Scientist: The target is a PAP2 family protein from Campylobacterales, and the sequence may be one domain of it: MAMGGGHWIEKYGDVMQFLPLSLATYTLATQDYEGFKQLALGSALTLASTYAVKYSFVALSKHDEHLAQISQRPKNGSFDGFPSGHTSFAFVAAGFSHKRYGLKASLPFTLLASTVGASRIHAQRHTTAQVIAGAVLGYSLSYFSADEFDENLHLAFLMDNEKKLDQSYQNTYKLVFSYKF
The starting design is a 72-residue minibinder: SLEEEFIEKFNEVVDALENGESKDEIFAKAPEEEKELYKLLIIMAELVKGNPSKRAEMLEIIKEVFDELMSQ

The two are predicted to dock like this:
């Protein structure tokens, strides 16, 4: 059992950044396959944008560390800290759930994602600015990659599939009757 | 405040894009110490340019994130 305060907080952030996976499970379990695709897109865009910005700061730091200063991590001093990757991925859950399922549904994800951000600051892995940048990036990319969930459209999709199955069953019985006569 | 400055710079970038400036021009004009912050702002501004409803939603997102993270 790890007893160091900074150590367990870092492990918390490492685990809890995967909040979007719980939403992915929920979208599949509820047959919200369009929601799953939108979540995957928002996650992919967030990761790609996070890496693109990080890489550009690392490259800049090799020419002029002063101009890359915003990306410098507090403790180890590396220039790959902007934006915070743990925070950007955790906040995908907040942005996606807000757009897809509404503000009330997003509140627990936003709260949990903010604790991931706080854990990075407390563990001295990121500055507040790096965490805020990650949060707005992940939230906004996932929010604008999704559409509102239309309960009526989803219900109509489920009913149409049930009707098609019922029609298939009736056709089978009709063929059986025809065969006997 | 840090939130007010972030919003001001975000709005500046959105206005520039809507006035026809390219991403490269906006980046080139950015203050030396802030050029890489403007890369982030450009990504966000591209999501909402030309759409006042999306712009309003983005401003609410920024405020919500700052409120949540700065209330620690």
Every structure and binding result we discuss here is computed by a model; none has been measured.

Scientist: The first design combines K39G and I43V, both in the binder's helix 3. How does it fare?

Colleague: It is predicted to be strongly deleterious, so the starting design stays the incumbent. There, binder K39 hydrogen-bonds to target S56 and packs against it, while I43 makes only slight contact with S49, V53 and L137. With both mutations, the model no longer places the binder confidently, so there are no new contacts to read. Glycine has no side chain to reach S56 and tends to loosen a helix, which may be the larger problem, but the pair doesn't separate the two changes.

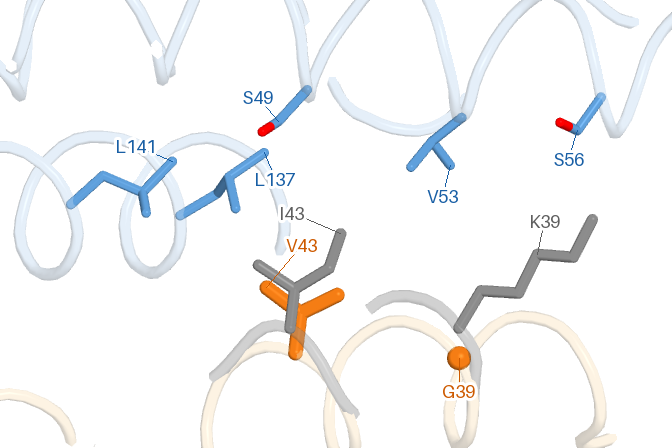
Close-up of K39G and I43V near target residues S49, V53, S56, L137 and L141, with the old side chains in gray, the new ones in orange and the target in blue. Only one of the repeated predictions is pictured each time, with dashes for its possible hydrogen bonds; only those that persist from model to model count as bonds in the text.

Scientist: Next, on the same incumbent, E32D in the loop before helix 3, plus E57K in helix 4. What happens?

Colleague: Predicted affinity is far lower, and the incumbent stays. Its E57 hydrogen-bonds to target Y143 and packs on Y143 and F144; E32 only brushes L67. The model finds no reliable placement for the double mutant. E32D keeps the charge and shortens the side chain slightly, whereas E57K reverses the charge at a contact position. That reversal is the likelier cause, though this is an inference from a paired change.

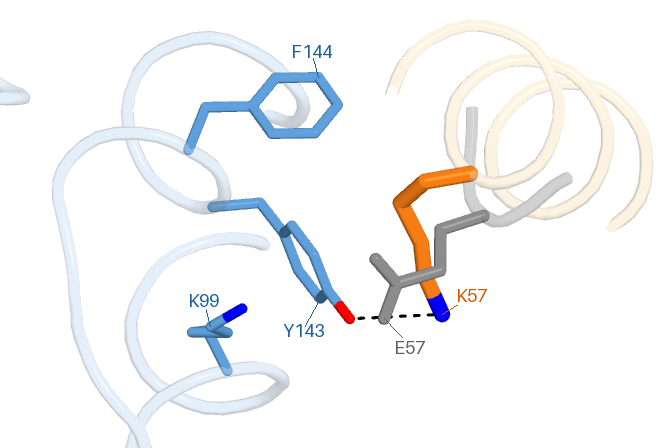
Close-up of E57K with target residues K99, Y143 and F144.

Scientist: What about K54T + I61Y, both in helix 4?

Colleague: This design strongly underperforms the incumbent in silico, so neither mutation is kept. Binder K54 lies along target F144, and I61 sits among Y139, Y143 and F144. Again the modelled complex is too uncertain to show what replaces those contacts. Threonine is shorter than lysine, and tyrosine brings a bulky ring and a hydroxyl to a spot held by a compact aliphatic side chain. Either could hurt the fit.

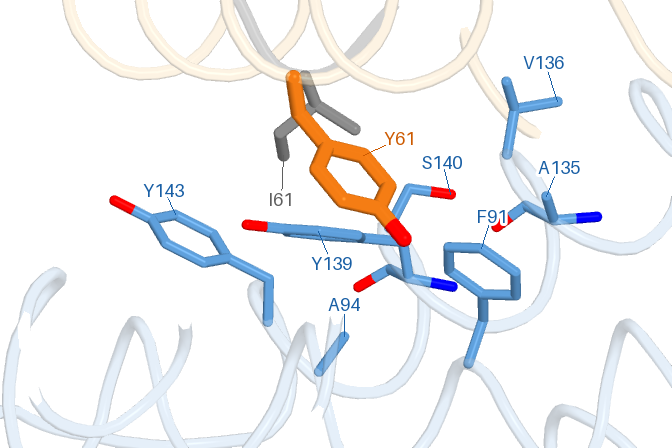
Close-up of I61Y, laid onto the earlier design's pose, with target residues F91, A94, A135, V136, Y139, S140 and Y143.

Scientist: Then L40F in helix 3 with E57Y in helix 4. Do two aromatics help?

Colleague: No, the combination is predicted to be strongly deleterious, and the incumbent is unchanged. Its L40 packs on target F82, A133 and L137, while E57 has the hydrogen bond to Y143 and the packing on Y143 and F144. The model gives no trustworthy interface for the mutant. Both new side chains are larger and more rigid than the old ones, so crowding is a reasonable guess, but the blame can't be divided.

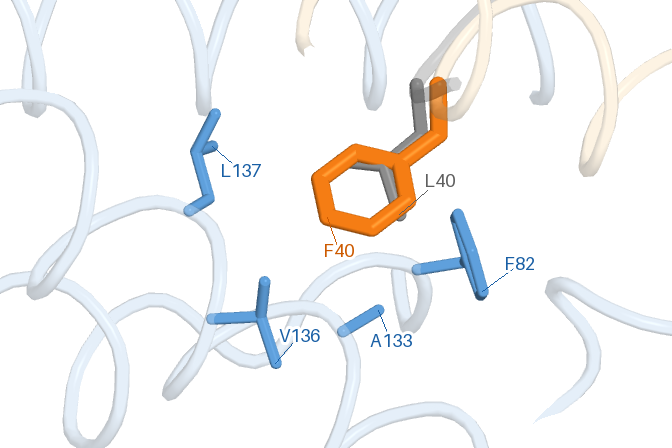
Close-up of L40F with target residues F82, A133, V136 and L137.

Scientist: E32A + M44L changes the loop before helix 3 and a residue within that helix. What is the prediction?

Colleague: It is predicted to be beneficial, and both mutations carry forward in a new incumbent. Binder M44 packs on target V136; L44 keeps that contact and adds L137. At position 32, glutamate and alanine alike touch L67 only lightly. Leucine is well suited to an aliphatic surface, and alanine removes a charge beside a greasy residue, so both changes are plausible contributors. Nothing here isolates either one.

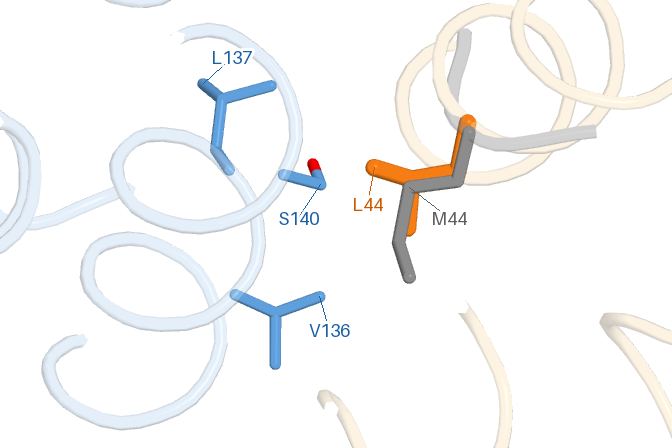
Close-up of M44L with target residues V136, L137 and S140.

Scientist: On that new incumbent, L2M in helix 1 and E68A in helix 4?

Colleague: The pair is expected to enhance affinity, and it becomes the incumbent. Before the change, binder L2 grazes target I132 and E68 packs on T110. Afterward M2 has no steady contact, and A68 touches T110 and S114 only lightly. The gains appear elsewhere: F6 packs on V136, V65 on Y139, and Q72 hydrogen-bonds to S114. Removing a charge that has no charged partner among its contacts may ease the packing of helix 4, but the two mutations come as a pair.

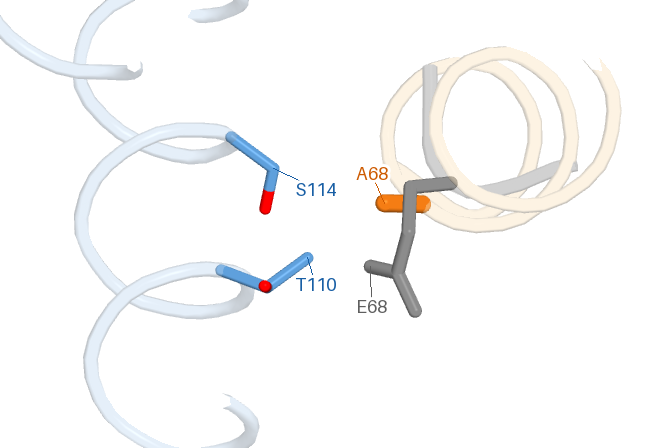
Close-up of E68A with target residues T110 and S114.

Scientist: L47I in helix 3 and I61F in helix 4 both swap one hydrophobic residue for another. Is that tolerated?

Colleague: Apparently not: a large predicted loss, and the incumbent stays. Its L47 packs on target S140, L141 and F144, and I61 on Y139, Y143 and F144. The mutant complex can't be modelled with confidence. Hydrophobicity is preserved at both positions, so shape is the more likely issue: isoleucine branches closer to the backbone than leucine, and phenylalanine is bulkier than isoleucine.

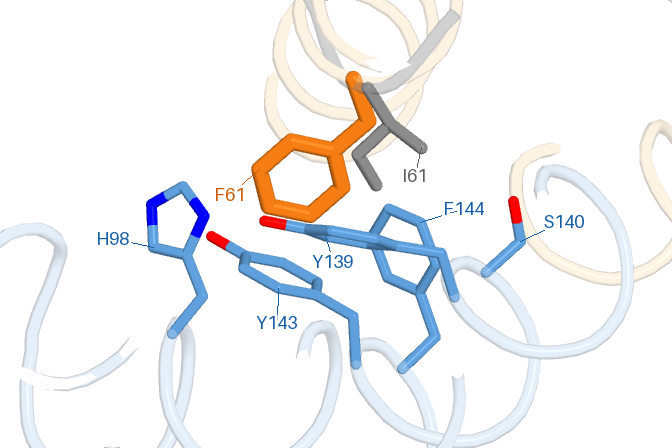
Close-up of I61F with target residues H98, Y139, S140, Y143 and F144.

Scientist: Now E33P, in the loop before helix 3, with E57F in helix 4.

Colleague: Predicted affinity drops sharply, and nothing is carried forward. Binder E33 barely reaches target H66, whereas E57 holds the hydrogen bond to Y143 and packs on Y143 and F144. The model offers no dependable pose for the mutant. Phenylalanine can't replace that hydrogen bond, and proline restricts the backbone near the start of a helix, so either mutation could be responsible.

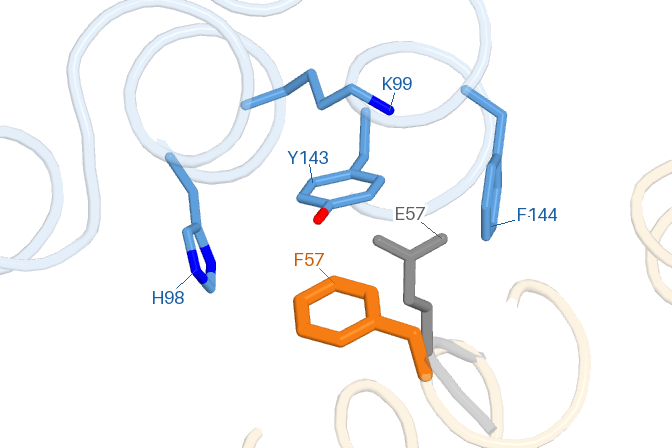
Close-up of E57F with target residues H98, K99, Y143 and F144.

Scientist: A32W + I61Q puts a large aromatic in the loop and a polar amide in helix 4. Better or worse?

Colleague: Much worse in silico; the incumbent holds. This time the interface is resolved. W32 packs on target L67, which A32 only touches, and V65 gains F91. Meanwhile Q61 keeps Y139 and Y143 but loses F144. The extra contacts evidently don't rescue the design. A polar amide in a mostly aromatic pocket is a likely cost, although the tryptophan may contribute too.

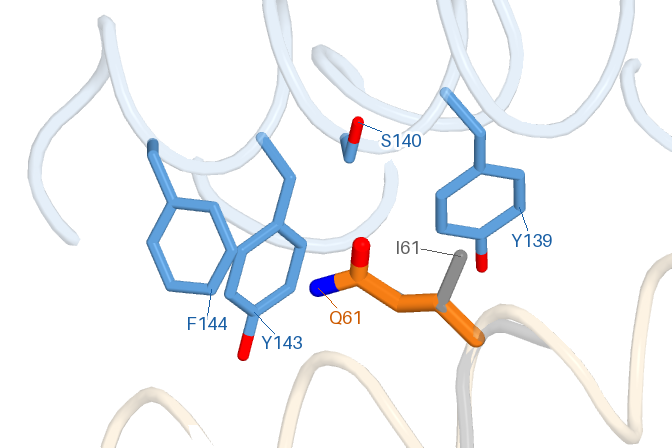
Close-up of I61Q with target residues Y139, S140, Y143 and F144.

Scientist: Two histidines next: M2H in helix 1 and L47H in helix 3.

Colleague: The design is predicted to be strongly deleterious, so the incumbent remains. Position 2 has no steady target contact with either residue. At position 47 the change is clear: leucine packs on target S140, L141 and F144, while histidine keeps only L141. The hydrogen bond from binder Q72 to S114 also disappears. Histidine is more polar than leucine and suits this greasy contact poorly, which makes L47H the probable main cause.

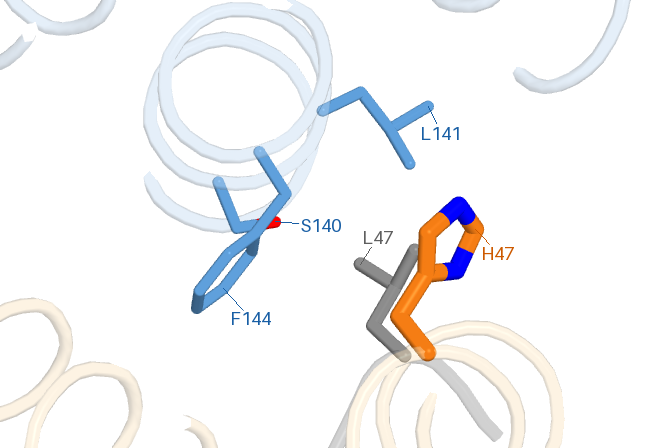
Close-up of L47H with target residues S140, L141 and F144.

Scientist: E36K in helix 3 and E57Q in helix 4 both remove a negative charge. What does that do?

Colleague: It is predicted to be neutral, so the incumbent stays. Binder E36 packs only on target F57. K36 packs on V53, F57 and F82, and its side chain hydrogen-bonds to S71 and to the backbone of V53 and K54. Q57 still packs on Y143 and F144 but loses the hydrogen bond to Y143, and L40 adds contact with P83. The new polar contacts may offset the lost one. Glutamine is also close to glutamate in size, unlike the aromatics tried at 57.

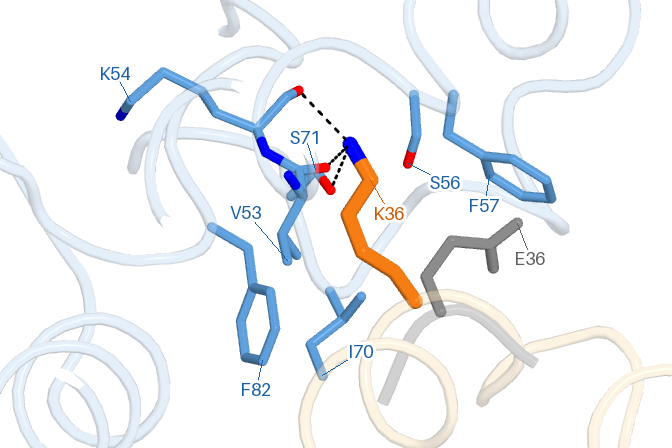
Close-up of E36K with target residues V53, K54, S56, F57, I70, S71 and F82.

Scientist: Position 36 again, now E36L, together with M58I in helix 4?

Colleague: A large predicted loss, and both mutations are dropped. In the incumbent, E36 packs on target F57, and M58 packs on S140 and F144. No confident arrangement emerges for the mutant. The contacts don't explain this well, since leucine beside F57 looks reasonable on paper. Isoleucine is shorter and stiffer than methionine, so M58I may matter, but that is only a guess.

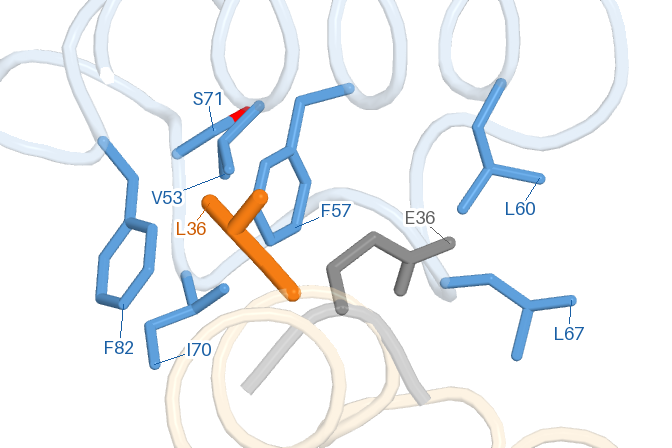
Close-up of E36L, laid onto the earlier design's pose, with target residues V53, F57, L60, L67, I70, S71 and F82.

Scientist: L40F returns, this time with L47F, also in helix 3.

Colleague: It is predicted to be deleterious, though less severely than many of the others, and the incumbent stays. F40 keeps all of L40's contacts with target F82, A133 and L137. F47 keeps only L141, losing S140 and F144. Nearby, F6 loses V136, L44 loses L137 and V48 loses F144, while I62 gains V136. The larger rings seem to shift neighboring side chains out of place, with position 47 showing the more direct loss.

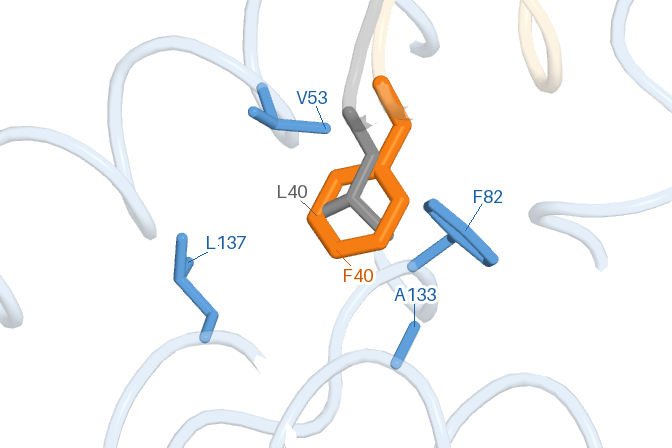
Close-up of L40F with target residues V53, F82, A133 and L137.

Scientist: K54W + M58Y places two aromatics in helix 4, near the target's F144. Does stacking pay off?

Colleague: Not in the predictions: the design falls far below the incumbent, which is kept. There, K54 packs on target F144, and M58 on S140 and F144. The mutant's pose is too uncertain to reveal any stacking. Both flexible side chains give way to bulky rings, so poor fit is a fair inference, with no way to assign it to one position.

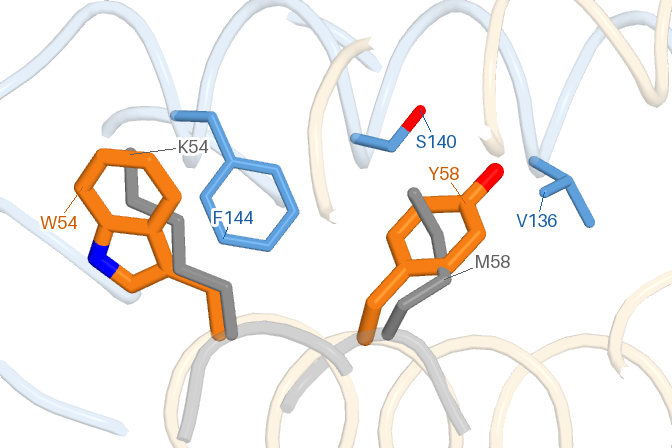
Close-up of K54W and M58Y, laid onto the earlier design's pose, with target residues V136, S140 and F144.

Scientist: E36A in helix 3 and L69I in helix 4. What is expected?

Colleague: A predicted gain, and both mutations enter the new incumbent. Where E36 packs only on target F57, A36 packs on F57, I70 and F82. I69 keeps every contact of L69: F91, S114, V131 and I132. Binder K35 also gains L67, while F6 loses V136. A small, uncharged residue may let helix 3 sit better against this hydrophobic patch. L69I could contribute as well, even with its contact list unchanged.

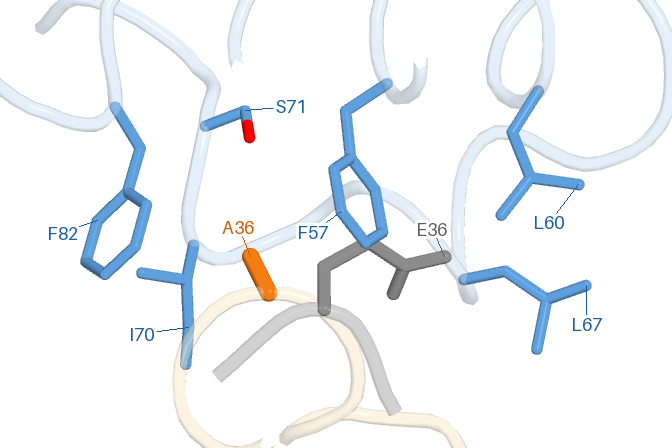
Close-up of E36A with target residues F57, L60, L67, I70, S71 and F82.

Scientist: And L40V + I43L, which trims one helix 3 residue and reshapes another?

Colleague: It is predicted to be neutral, so the incumbent stays. V40 packs on target V53 and F82 but gives up A133 and L137, as might be expected of a smaller side chain. L43 still makes only light contact, with S49, V53 and L137. Around them, F6 gains I132, E33 gains Q69 and L37 gains F82, while A36 loses I70, K39 loses V53 and I61 loses F144. Gains and losses roughly balance.

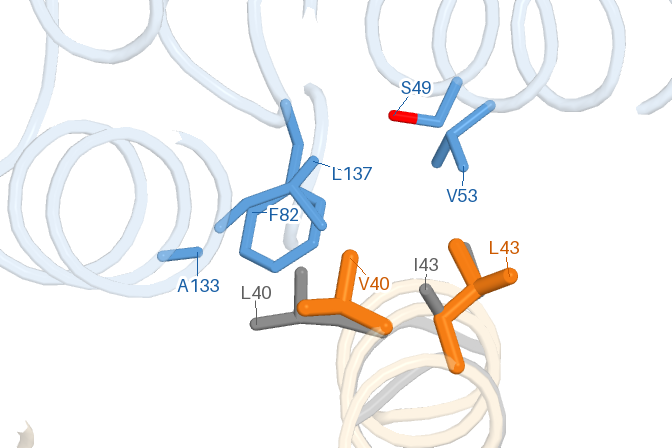
Close-up of L40V and I43L with target residues S49, V53, F82, A133 and L137.

Scientist: So which design finishes on top?

Colleague: The one carrying L2M, E32A, E36A, M44L, E68A and L69I, which is predicted to bind far better than the start: SMEEEFIEKFNEVVDALENGESKDEIFAKAPAEEKALYKLLIILAELVKGNPSKRAEMLEIIKEVFDAIMSQ

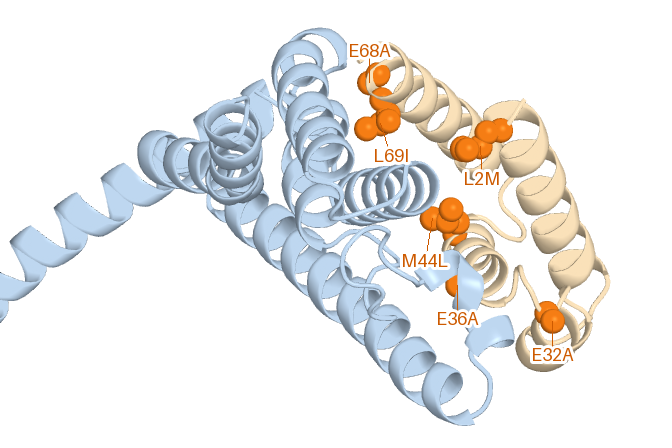
The whole final complex, with the target in pale blue, the binder in pale orange and the side chains that differ from the start as orange spheres.

Scientist: What does this target want from a binder?

Colleague: The predictions favor two helices presenting a mostly aliphatic face. In helix 3, L40, L44 and L47 cover target F82, A133, V136, L137, S140 and L141. Leucine looks best at 47, where isoleucine, histidine and phenylalanine all appear in losing pairs. Position 40 is less strict, since valine is neutral alongside I43L. Position 36 favors small alanine near F57, I70 and F82; lysine is tolerated in its pair, while leucine sits in a losing one.

In helix 4, I61 belongs among Y139, Y143 and F144, and tyrosine, phenylalanine and glutamine there all come with large predicted losses. V65 and I69 extend the greasy contact toward V136 and F91. Flexible K54 and M58 suit F144 better than the replacements tried. Position 57 wants a polar side chain of glutamate's size: glutamine is neutral in its pair, while lysine, tyrosine and phenylalanine all accompany sharp losses.

Scientist: And what should be avoided?

Colleague: Extra aromatic bulk on these helices, polar groups at 47 and 61, and charges that gain little from their surroundings, as at 32, 36 and 68. K39 is also worth keeping for its contacts around V53 and F57. Since every design changes two positions at once, these are leanings from the predictions, not proven rules for single residues.